User: The target is a bacterial WGR domain-containing protein, and the binder is an antibody Fv. How does the starting design sit on it?

Target sequence: MLKRRFEFVSGKSYKFWEIAVSGCQVTVTFGRIGTDGQSQAKTFHNDDEAARHAAKQVAAKTKKGYAEVDCSEVATA

Starting design: VH: QVQLVQSGAEVKKPGASVKVSCKAFGFRFINTTIHWVRQAPGQGLEWVGWIDQRVGITRYAQKFQGRVTMTRDTSISTAYMELSRLRSDDTAVYYCARPGPYPSIGLNSWGQGTMVTVSS VL: DIQMTQSPSSVSASVGDRVTIACQASQYISNSLNWYQQRPGKAPQLLIYKASTLQSGVPSRFSGSGSGTDFTLTINSLQPEDFATYYCQQSYSIVVTFGGGTKLEIK

Folding the sequences together gives this model.
């Protein structure tokens, strides 16, 4: 399961938003940085619909000023 | 493999300060938070605070507010906890720990602990 | 701060027994509850996160349950390596708190 994490840090606002696509299910987790947050899941008719929904959500969060953070355990070259 | 390696034991007098280091191996330090948790001899676990490595945001337990400072040096993948105005009841093992990238904020990797002894 | 109350503070049990440890939060924490095992002289190790999800490598005899304020850790068929102290910890608030611990001793 590939999880992508986005953070919004401005003034005293410290929020995260995560999105994971697993087959036809999209799970979103969000809250204050340092907490578990809240999770919501939605199941789509097929994998392509789930991926398109996830892409739209990422675009919307990026437009609002969320920045993607690298969740990988291994440093890139 | 994920590893957190802490600085060695410290003996301090009341009123002094101590700075404990926690060096990270085997994961991207910038992508995590580091928690500090202490344990007095024979006692339970007590959360001191955490620091986010990317931005440097800190949160401290109220008990330590004004006496603790958490910092990091991302160039050497090291987090620090400094506790000032030490008292004998600050005698404890101090652990650093991090959450896993995929589990929630459950602390799945811990340092070996640093004993800090405060005595006259 | 959210207070976490564990009970009992200690329990004596035999190998093969079933042991249940309780953890109560002073306010609603959803399922943001983690369980740790600590053997003497060692750092704590994560057992369970999100109330009921086993950490990788944890034997299936461990299970967690609960939501809201009342949580339990259950060990089915106790093994010699399970004699340790167990802590709950909430991650619902940005201020993290631990329970007081439950020492599990061999009878």
């Amino acid at each position: 399961m590939l999880k992508r994490r986005f953070e919004f840090v401005s003034g005293k606002s410290y929020k995260f938003w995560e999105i994971a696509v697993s087959g036809c299910q999209v799970t979103v987790t969000f809250g204050r940085i340092g907490t578990d947050g809240q999770s919501q899941a939605k199941t789509f008719h097929n994998d392509d619909e789930a991926a398109r929904h996830a892409a739209k959500q990422v675009a919307a969060k990026t437009k609002k000023g969320y920045a993607e953070v690298d969740c990988s355990e291994v440093a890139t070259a | 493999q994920v590893q957190l390696v802490q600085s060695g034991a410290e003996v301090k007098k009341p009123g002094a300060s101590v700075k404990v280091s926690c060096k990270a191996f085997g994961f991207r330090f910038i992508n995590t938070t580091i928690h500090w948790v202490r344990q007095a001899p024979g006692q339970g676990l007590e959360w001191v605070g955490w620091i986010d490595q990317r931005v440097g945001i800190t949160r401290y337990a109220q008990k330590f507010q004004g006496r603790v400072t958490m910092t990091r040096d991302t160039s050497i993948s090291t987090a620090y906890m400094e506790l000032s105005r030490l008292r004998s009841d600050d005698t404890a093992v101090y652990y650093c720990a991090r959450p896993g990238p995929y589990p929630s904020i459950g602390l799945n990797s811990w340092g070996q602990g640093t004993m800090v002894t405060v005595s006259s | 701060d959210i207070q976490m109350t564990q009970s009992p503070s200690s329990v004596s049990a035999s190998v093969g027994d079933r042991v249940t440890i309780a953890c109560q939060a002073s306010q609603y924490i959803s399922n943001s509850l983690n369980w740790y095992q600590q053997r003497p002289g060692k750092a704590p190790q994560l057992l369970i996160y999100k109330a009921s999800t086993l950490q990788s490598g944890v034997p299936s005899r461990f299970s967690g349950s609960g939501s809201g304020t009342d949580f339990t850790l259950t060990i089915n068929s106790l093994q010699p390596e399970d004699f340790a102290t167990y802590y709950c910890q909430q991650s619902y608030s940005i201020v993290v708190t631990f329970g007081g611990g439950t020492k599990l001793e061999i009878k």

Reply: With each chain numbered sequentially, heavy CDR-H2 lies against the target's strands, where heavy Arg54 forms a salt bridge with target Glu7 and heavy Val55 rests on target Val9. Heavy Arg28 and Asn31 in CDR-H1 meet the target loop around Asp70, while CDR-H3 reaches target Lys3. Light Ser32 and Ser91 hydrogen-bond to Asp36 in another target loop. All structures and binding effects here are predicted by computation, not measured in a laboratory.

User: What happens on changing heavy glycine 26 to glutamate?

Reply: The variant ranks about level with the start, which stays as the parent sequence, the best design so far. Heavy Gly26 only grazes target Glu73, and the glutamate cannot be placed reliably.

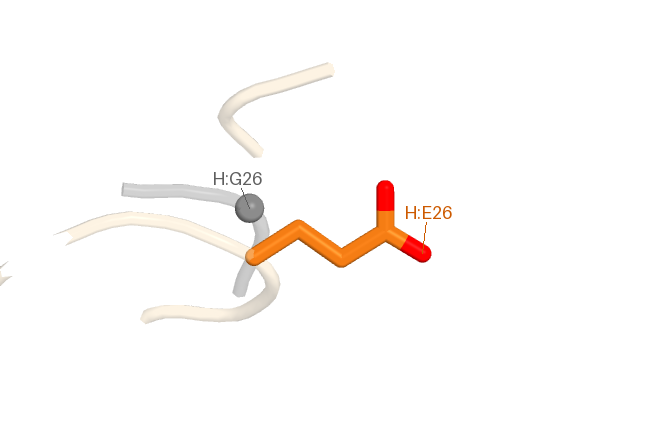
Heavy glycine 26 to glutamate is overlaid on the parent pose, old side chain gray and new orange, with no target residue (blue elsewhere) near enough to draw. These views use one predicted model apiece and draw its polar contacts as dashes; the text follows the consensus of the predictions, so the two can differ.

User: How about heavy arginine 59 to asparagine with light serine 91 to alanine?

Reply: The pair ranks worse and is dropped. Heavy Arg59 lies against target Tyr14, close to the like-charged target Arg32. Light Ser91, in CDR-L3, hydrogen-bonds to target Asp36 through both backbone and side chain. Losing that hydroxyl may matter, but the variant's pose is uncertain and neither replacement is isolated.

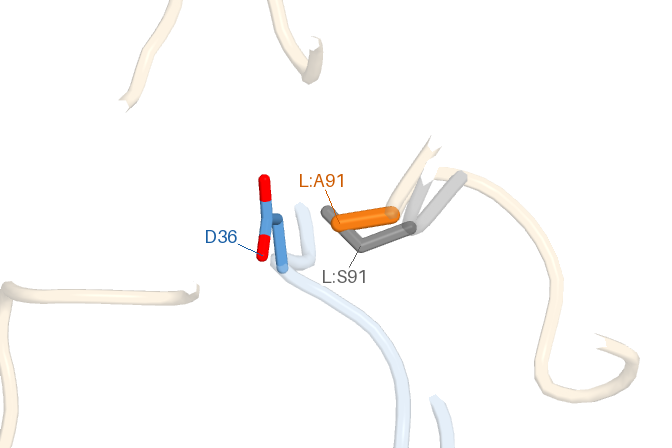
Light serine 91 to alanine is overlaid on the parent pose beside target Asp36.

User: And light serine 91 to tyrosine alone?

Reply: It scores below the parent sequence, so serine stays. Tyrosine keeps a hydroxyl, but at the end of a bulky ring that probably cannot reproduce serine's bond to target Asp36. No dependable structure confirms this.

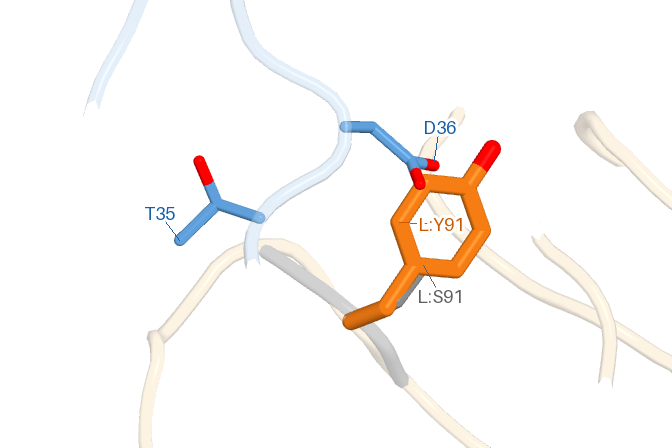
Light serine 91 to tyrosine is overlaid on the parent pose near target Thr35 and Asp36.

User: What does heavy valine 55 to tyrosine do?

Reply: This replacement is predicted to stabilize the complex and joins the parent sequence. Valine rests on target Val9. Tyrosine keeps that contact while also lying against target Glu7 and hydrogen-bonding to it. A ring tipped with a donor seems to suit a strand where a nonpolar side chain neighbors a carboxylate.

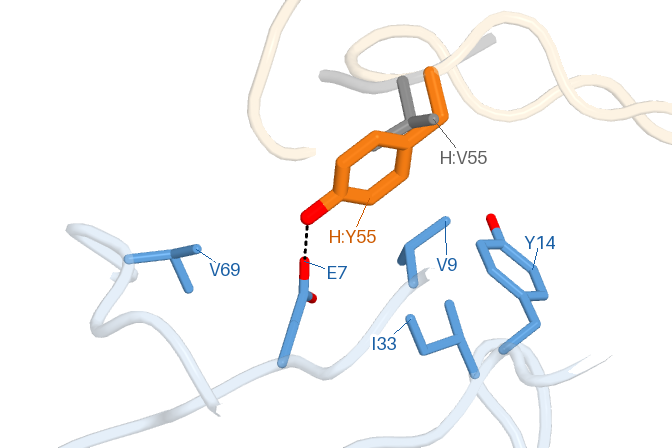
Heavy valine 55 to tyrosine appears with target Glu7, Val9, Tyr14, Ile33 and Val69.

User: What about heavy tyrosine 55 to phenylalanine with heavy arginine 59 to glutamine?

Reply: This step ranks far lower and is discarded. Phenylalanine lacks the hydroxyl that bonds to target Glu7, while heavy Arg59 only brushes target Tyr14 in the parent sequence. The new pose is unresolved, and this pair alone cannot separate the effects.

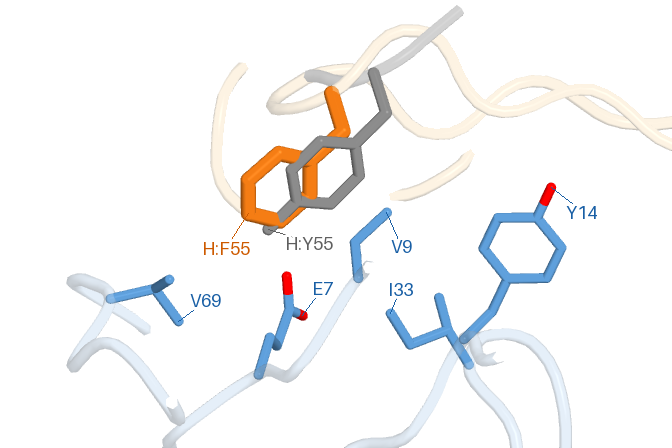
Heavy tyrosine 55 to phenylalanine is shown among target Glu7, Val9, Tyr14, Ile33 and Val69.

User: And heavy tyrosine 55 to phenylalanine by itself?

Reply: It also ranks far lower, so tyrosine remains. Removing just the hydroxyl is enough for a large loss. That points to the hydrogen bond with target Glu7, although the variant's own contacts are uncertain.

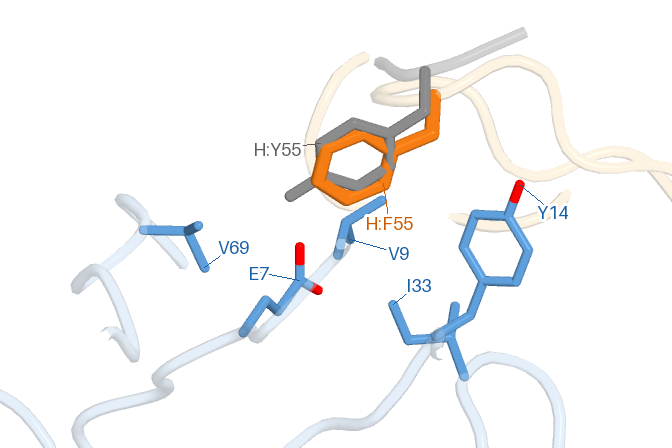
The single replacement of heavy tyrosine 55 to phenylalanine appears near target Glu7 and Val9.

User: How does heavy arginine 28 to valine fare?

Reply: The ranking is essentially unchanged, and arginine stays. Its salt bridge to target Asp70 goes, but valine settles against target Val74, and heavy Arg54 gains a hydrogen bond to the target Asp70 backbone. These changes may offset each other.

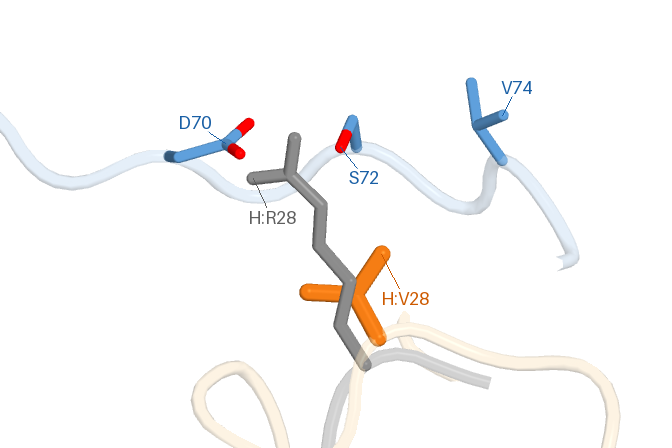
Heavy arginine 28 to valine is drawn with target Asp70, Ser72 and Val74.

User: What of light isoleucine 94 to alanine?

Reply: It scores about even and is not adopted. In CDR-L3, isoleucine leans on target Arg32 and Thr35, whereas alanine only skims target Gly34 and Thr35. The hydrophobic bulk apparently adds little on this polar surface.

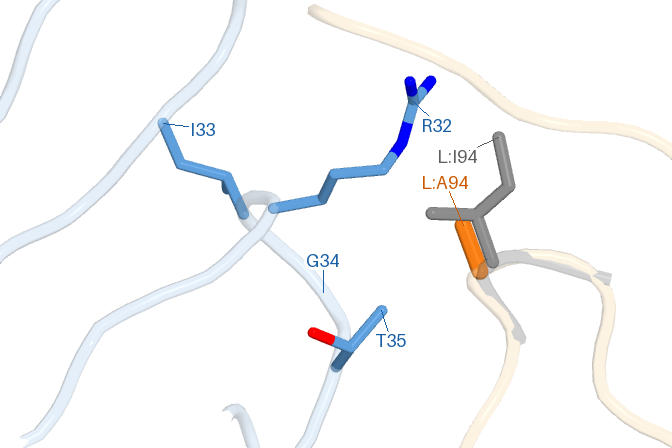
Light isoleucine 94 to alanine appears beside target Arg32 through Thr35.

User: And heavy phenylalanine 27 to tyrosine?

Reply: The ranking holds steady, as does the parent sequence. Phenylalanine grazes target Glu73 and Val74, and tyrosine grazes only Glu73, so the added hydroxyl seems to find no partner on the target.

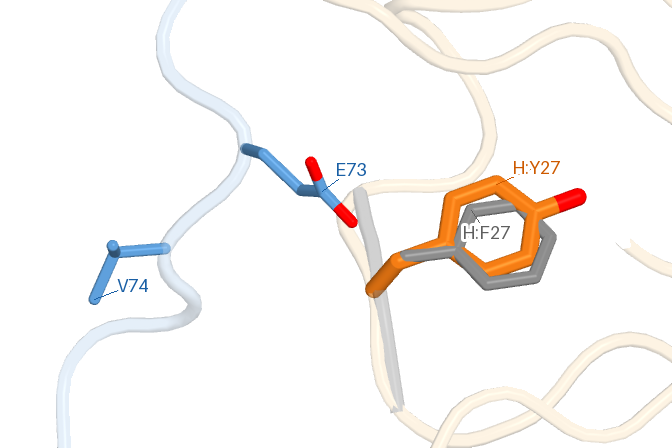
Heavy phenylalanine 27 to tyrosine is shown with target Glu73 and Val74.

User: What follows from light serine 91 to glutamate?

Reply: It is predicted to destabilize the complex and is left out. The pose is uncertain, but trading a hydrogen-bond donor for a negative charge beside target Asp36 plausibly brings repulsion.

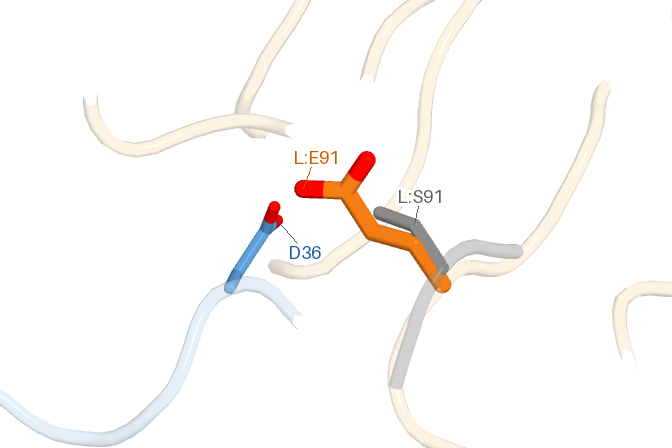
Light serine 91 to glutamate is superimposed on the parent pose by target Asp36.

User: How about heavy arginine 28 to threonine with heavy tyrosine 55 to lysine?

Reply: Together they rank worse, and neither is kept. The step removes the arginine that pairs with target Asp70 and the ring covering target Glu7 and Val9. Since heavy position 28 tolerates valine, losing the tyrosine is the likelier cause, but the replacements are not separated and their placement is unreliable.

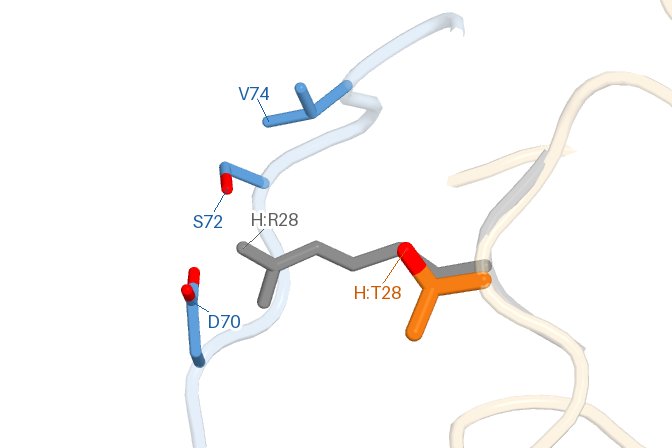
Heavy arginine 28 to threonine is overlaid on the parent pose with target Asp70, Ser72 and Val74.

User: And light serine 91 to aspartate?

Reply: This scores far below the parent sequence, which keeps serine. Like glutamate, aspartate would put a carboxylate where serine donates a bond to target Asp36. Its shorter side chain may be less able to turn the charge away, though there is no trustworthy pose to show that.

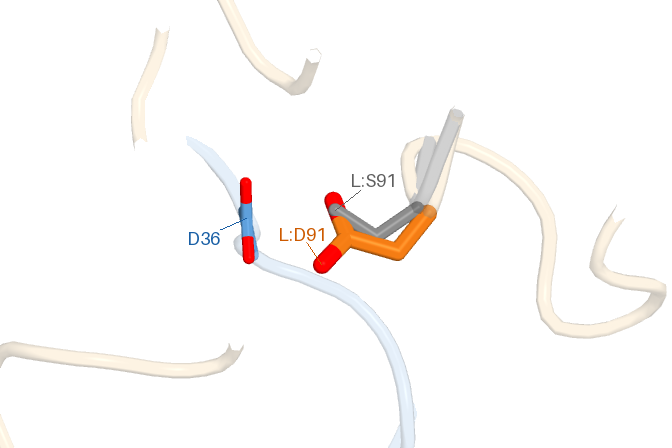
Light serine 91 to aspartate is superimposed on the parent pose next to target Asp36.

User: What does light isoleucine 94 to aspartate do?

Reply: It ranks higher and is carried forward. Aspartate gives up packing against target Thr35 but stays against target Arg32, now forming a salt bridge. Elsewhere, heavy Tyr102 gains a backbone hydrogen bond to target Lys3 and contact with target Arg5. Because alanine is neutral here, charge pairing probably matters more than the smaller size.

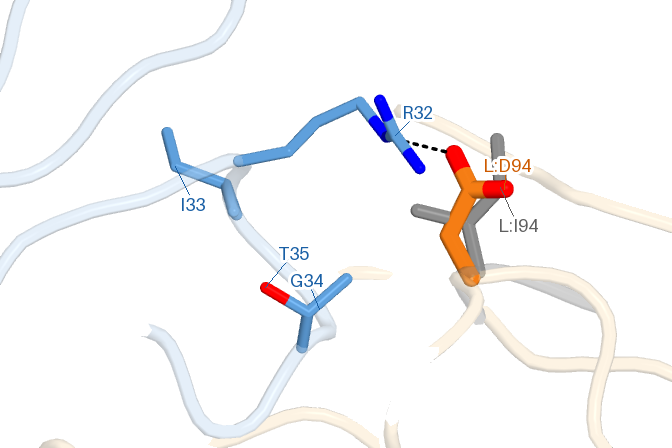
Light isoleucine 94 to aspartate is drawn beside target Arg32 through Thr35.

User: What about heavy arginine 54 to leucine?

Reply: Leucine is predicted to destabilize the complex greatly, so arginine stays. Arginine pairs with target Glu7 and rests on target Val69. Leucine's position is unresolved, but it cannot form a salt bridge, which likely explains the loss.

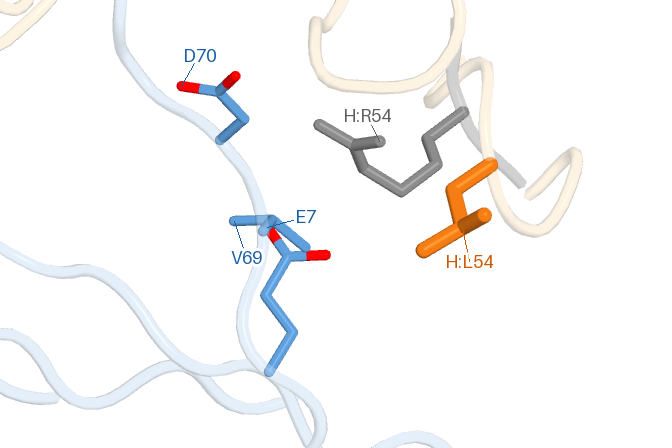
Heavy arginine 54 to leucine appears with target Glu7, Val69 and Asp70.

User: And heavy arginine 28 to isoleucine?

Reply: It roughly ties with the parent sequence and is not taken up. The salt bridge to target Asp70 gives way to packing along target Ser72 through Ala75 and a hydrogen bond between backbones at target Glu73. Heavy Trp50 also gains contact with target Ile33, and heavy Arg54 bonds to the target Asp70 backbone. Broader contact does not by itself improve the ranking.

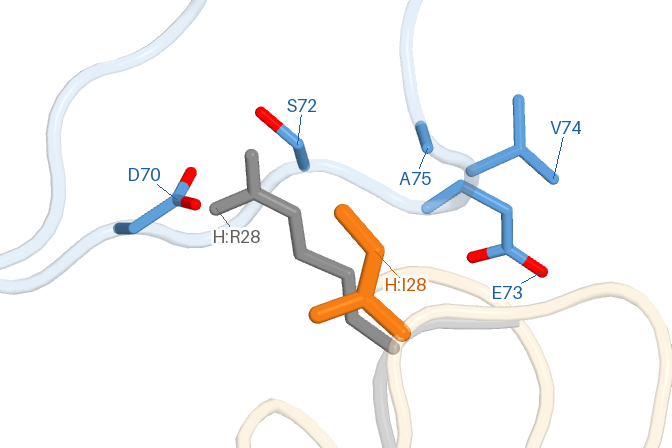
Heavy arginine 28 to isoleucine is shown with target Asp70 and Ser72 through Ala75.

User: What happens with heavy aspartate 52 to tyrosine plus heavy tyrosine 102 to serine?

Reply: The pair ranks far better and becomes the parent sequence. Heavy Asp52 barely reaches target Ile33, whereas tyrosine lies against target Ile33 and Glu7 and hydrogen-bonds to the latter. Heavy Ser102 only brushes target Lys3, giving up Tyr102's backbone bond to it and its packing against target Arg5 and Cys71. Heavy Trp50 gains contact with target Ile33, while heavy Pro101 loses contact with target Glu73. The new tyrosine's contacts offer a plausible explanation, but neither replacement is tested alone, so the credit belongs to the pair.

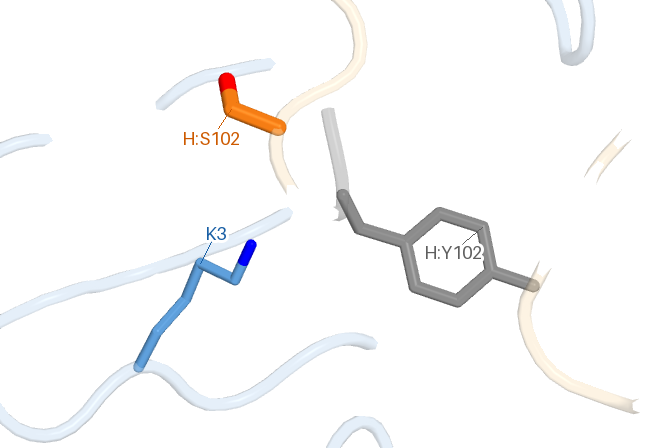
Heavy tyrosine 102 to serine appears near target Lys3, with the old binder overlaid on the new pose.

User: Which design ranks best overall?

Reply: The one combining heavy Tyr52, Tyr55 and Ser102 with light Asp94. It scores far above the start, and its interface is predicted with confidence.

Final design: VH: QVQLVQSGAEVKKPGASVKVSCKAFGFRFINTTIHWVRQAPGQGLEWVGWIYQRYGITRYAQKFQGRVTMTRDTSISTAYMELSRLRSDDTAVYYCARPGPSPSIGLNSWGQGTMVTVSS VL: DIQMTQSPSSVSASVGDRVTIACQASQYISNSLNWYQQRPGKAPQLLIYKASTLQSGVPSRFSGSGSGTDFTLTINSLQPEDFATYYCQQSYSDVVTFGGGTKLEIK

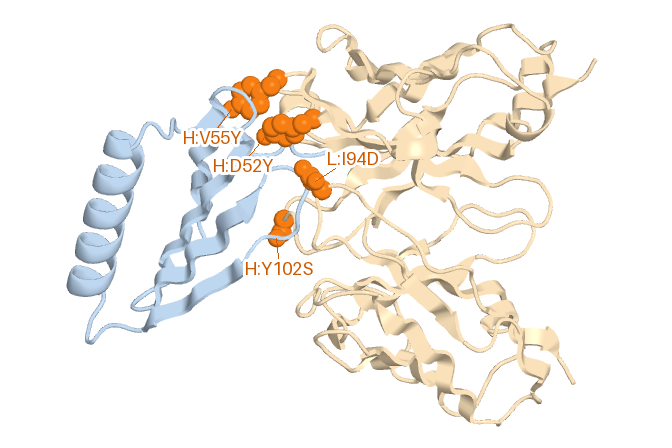
The whole final complex shows the target in pale blue and the binder in pale orange, with side chains that differ from the start as orange spheres.

User: What does this target want from a binder?

Reply: The predictions favor surrounding target Glu7 with positive charge and hydrogen-bond donors: heavy Arg54, heavy Tyr55 and, as tested alongside heavy Ser102, heavy Tyr52. They also favor a small hydroxyl side chain at light position 91 for target Asp36, and aspartate at light position 94 opposite target Arg32. Heavy Trp50 and Ile57 provide modelled packing against target Ile33 and Tyr14, though neither is varied.

Heavy positions 26, 27 and 28 tolerate the single replacements tried. The changes to avoid, by these predictions, are removing the charge at heavy position 54, removing the hydroxyl at heavy position 55, and placing a bulky or acidic side chain at light position 91.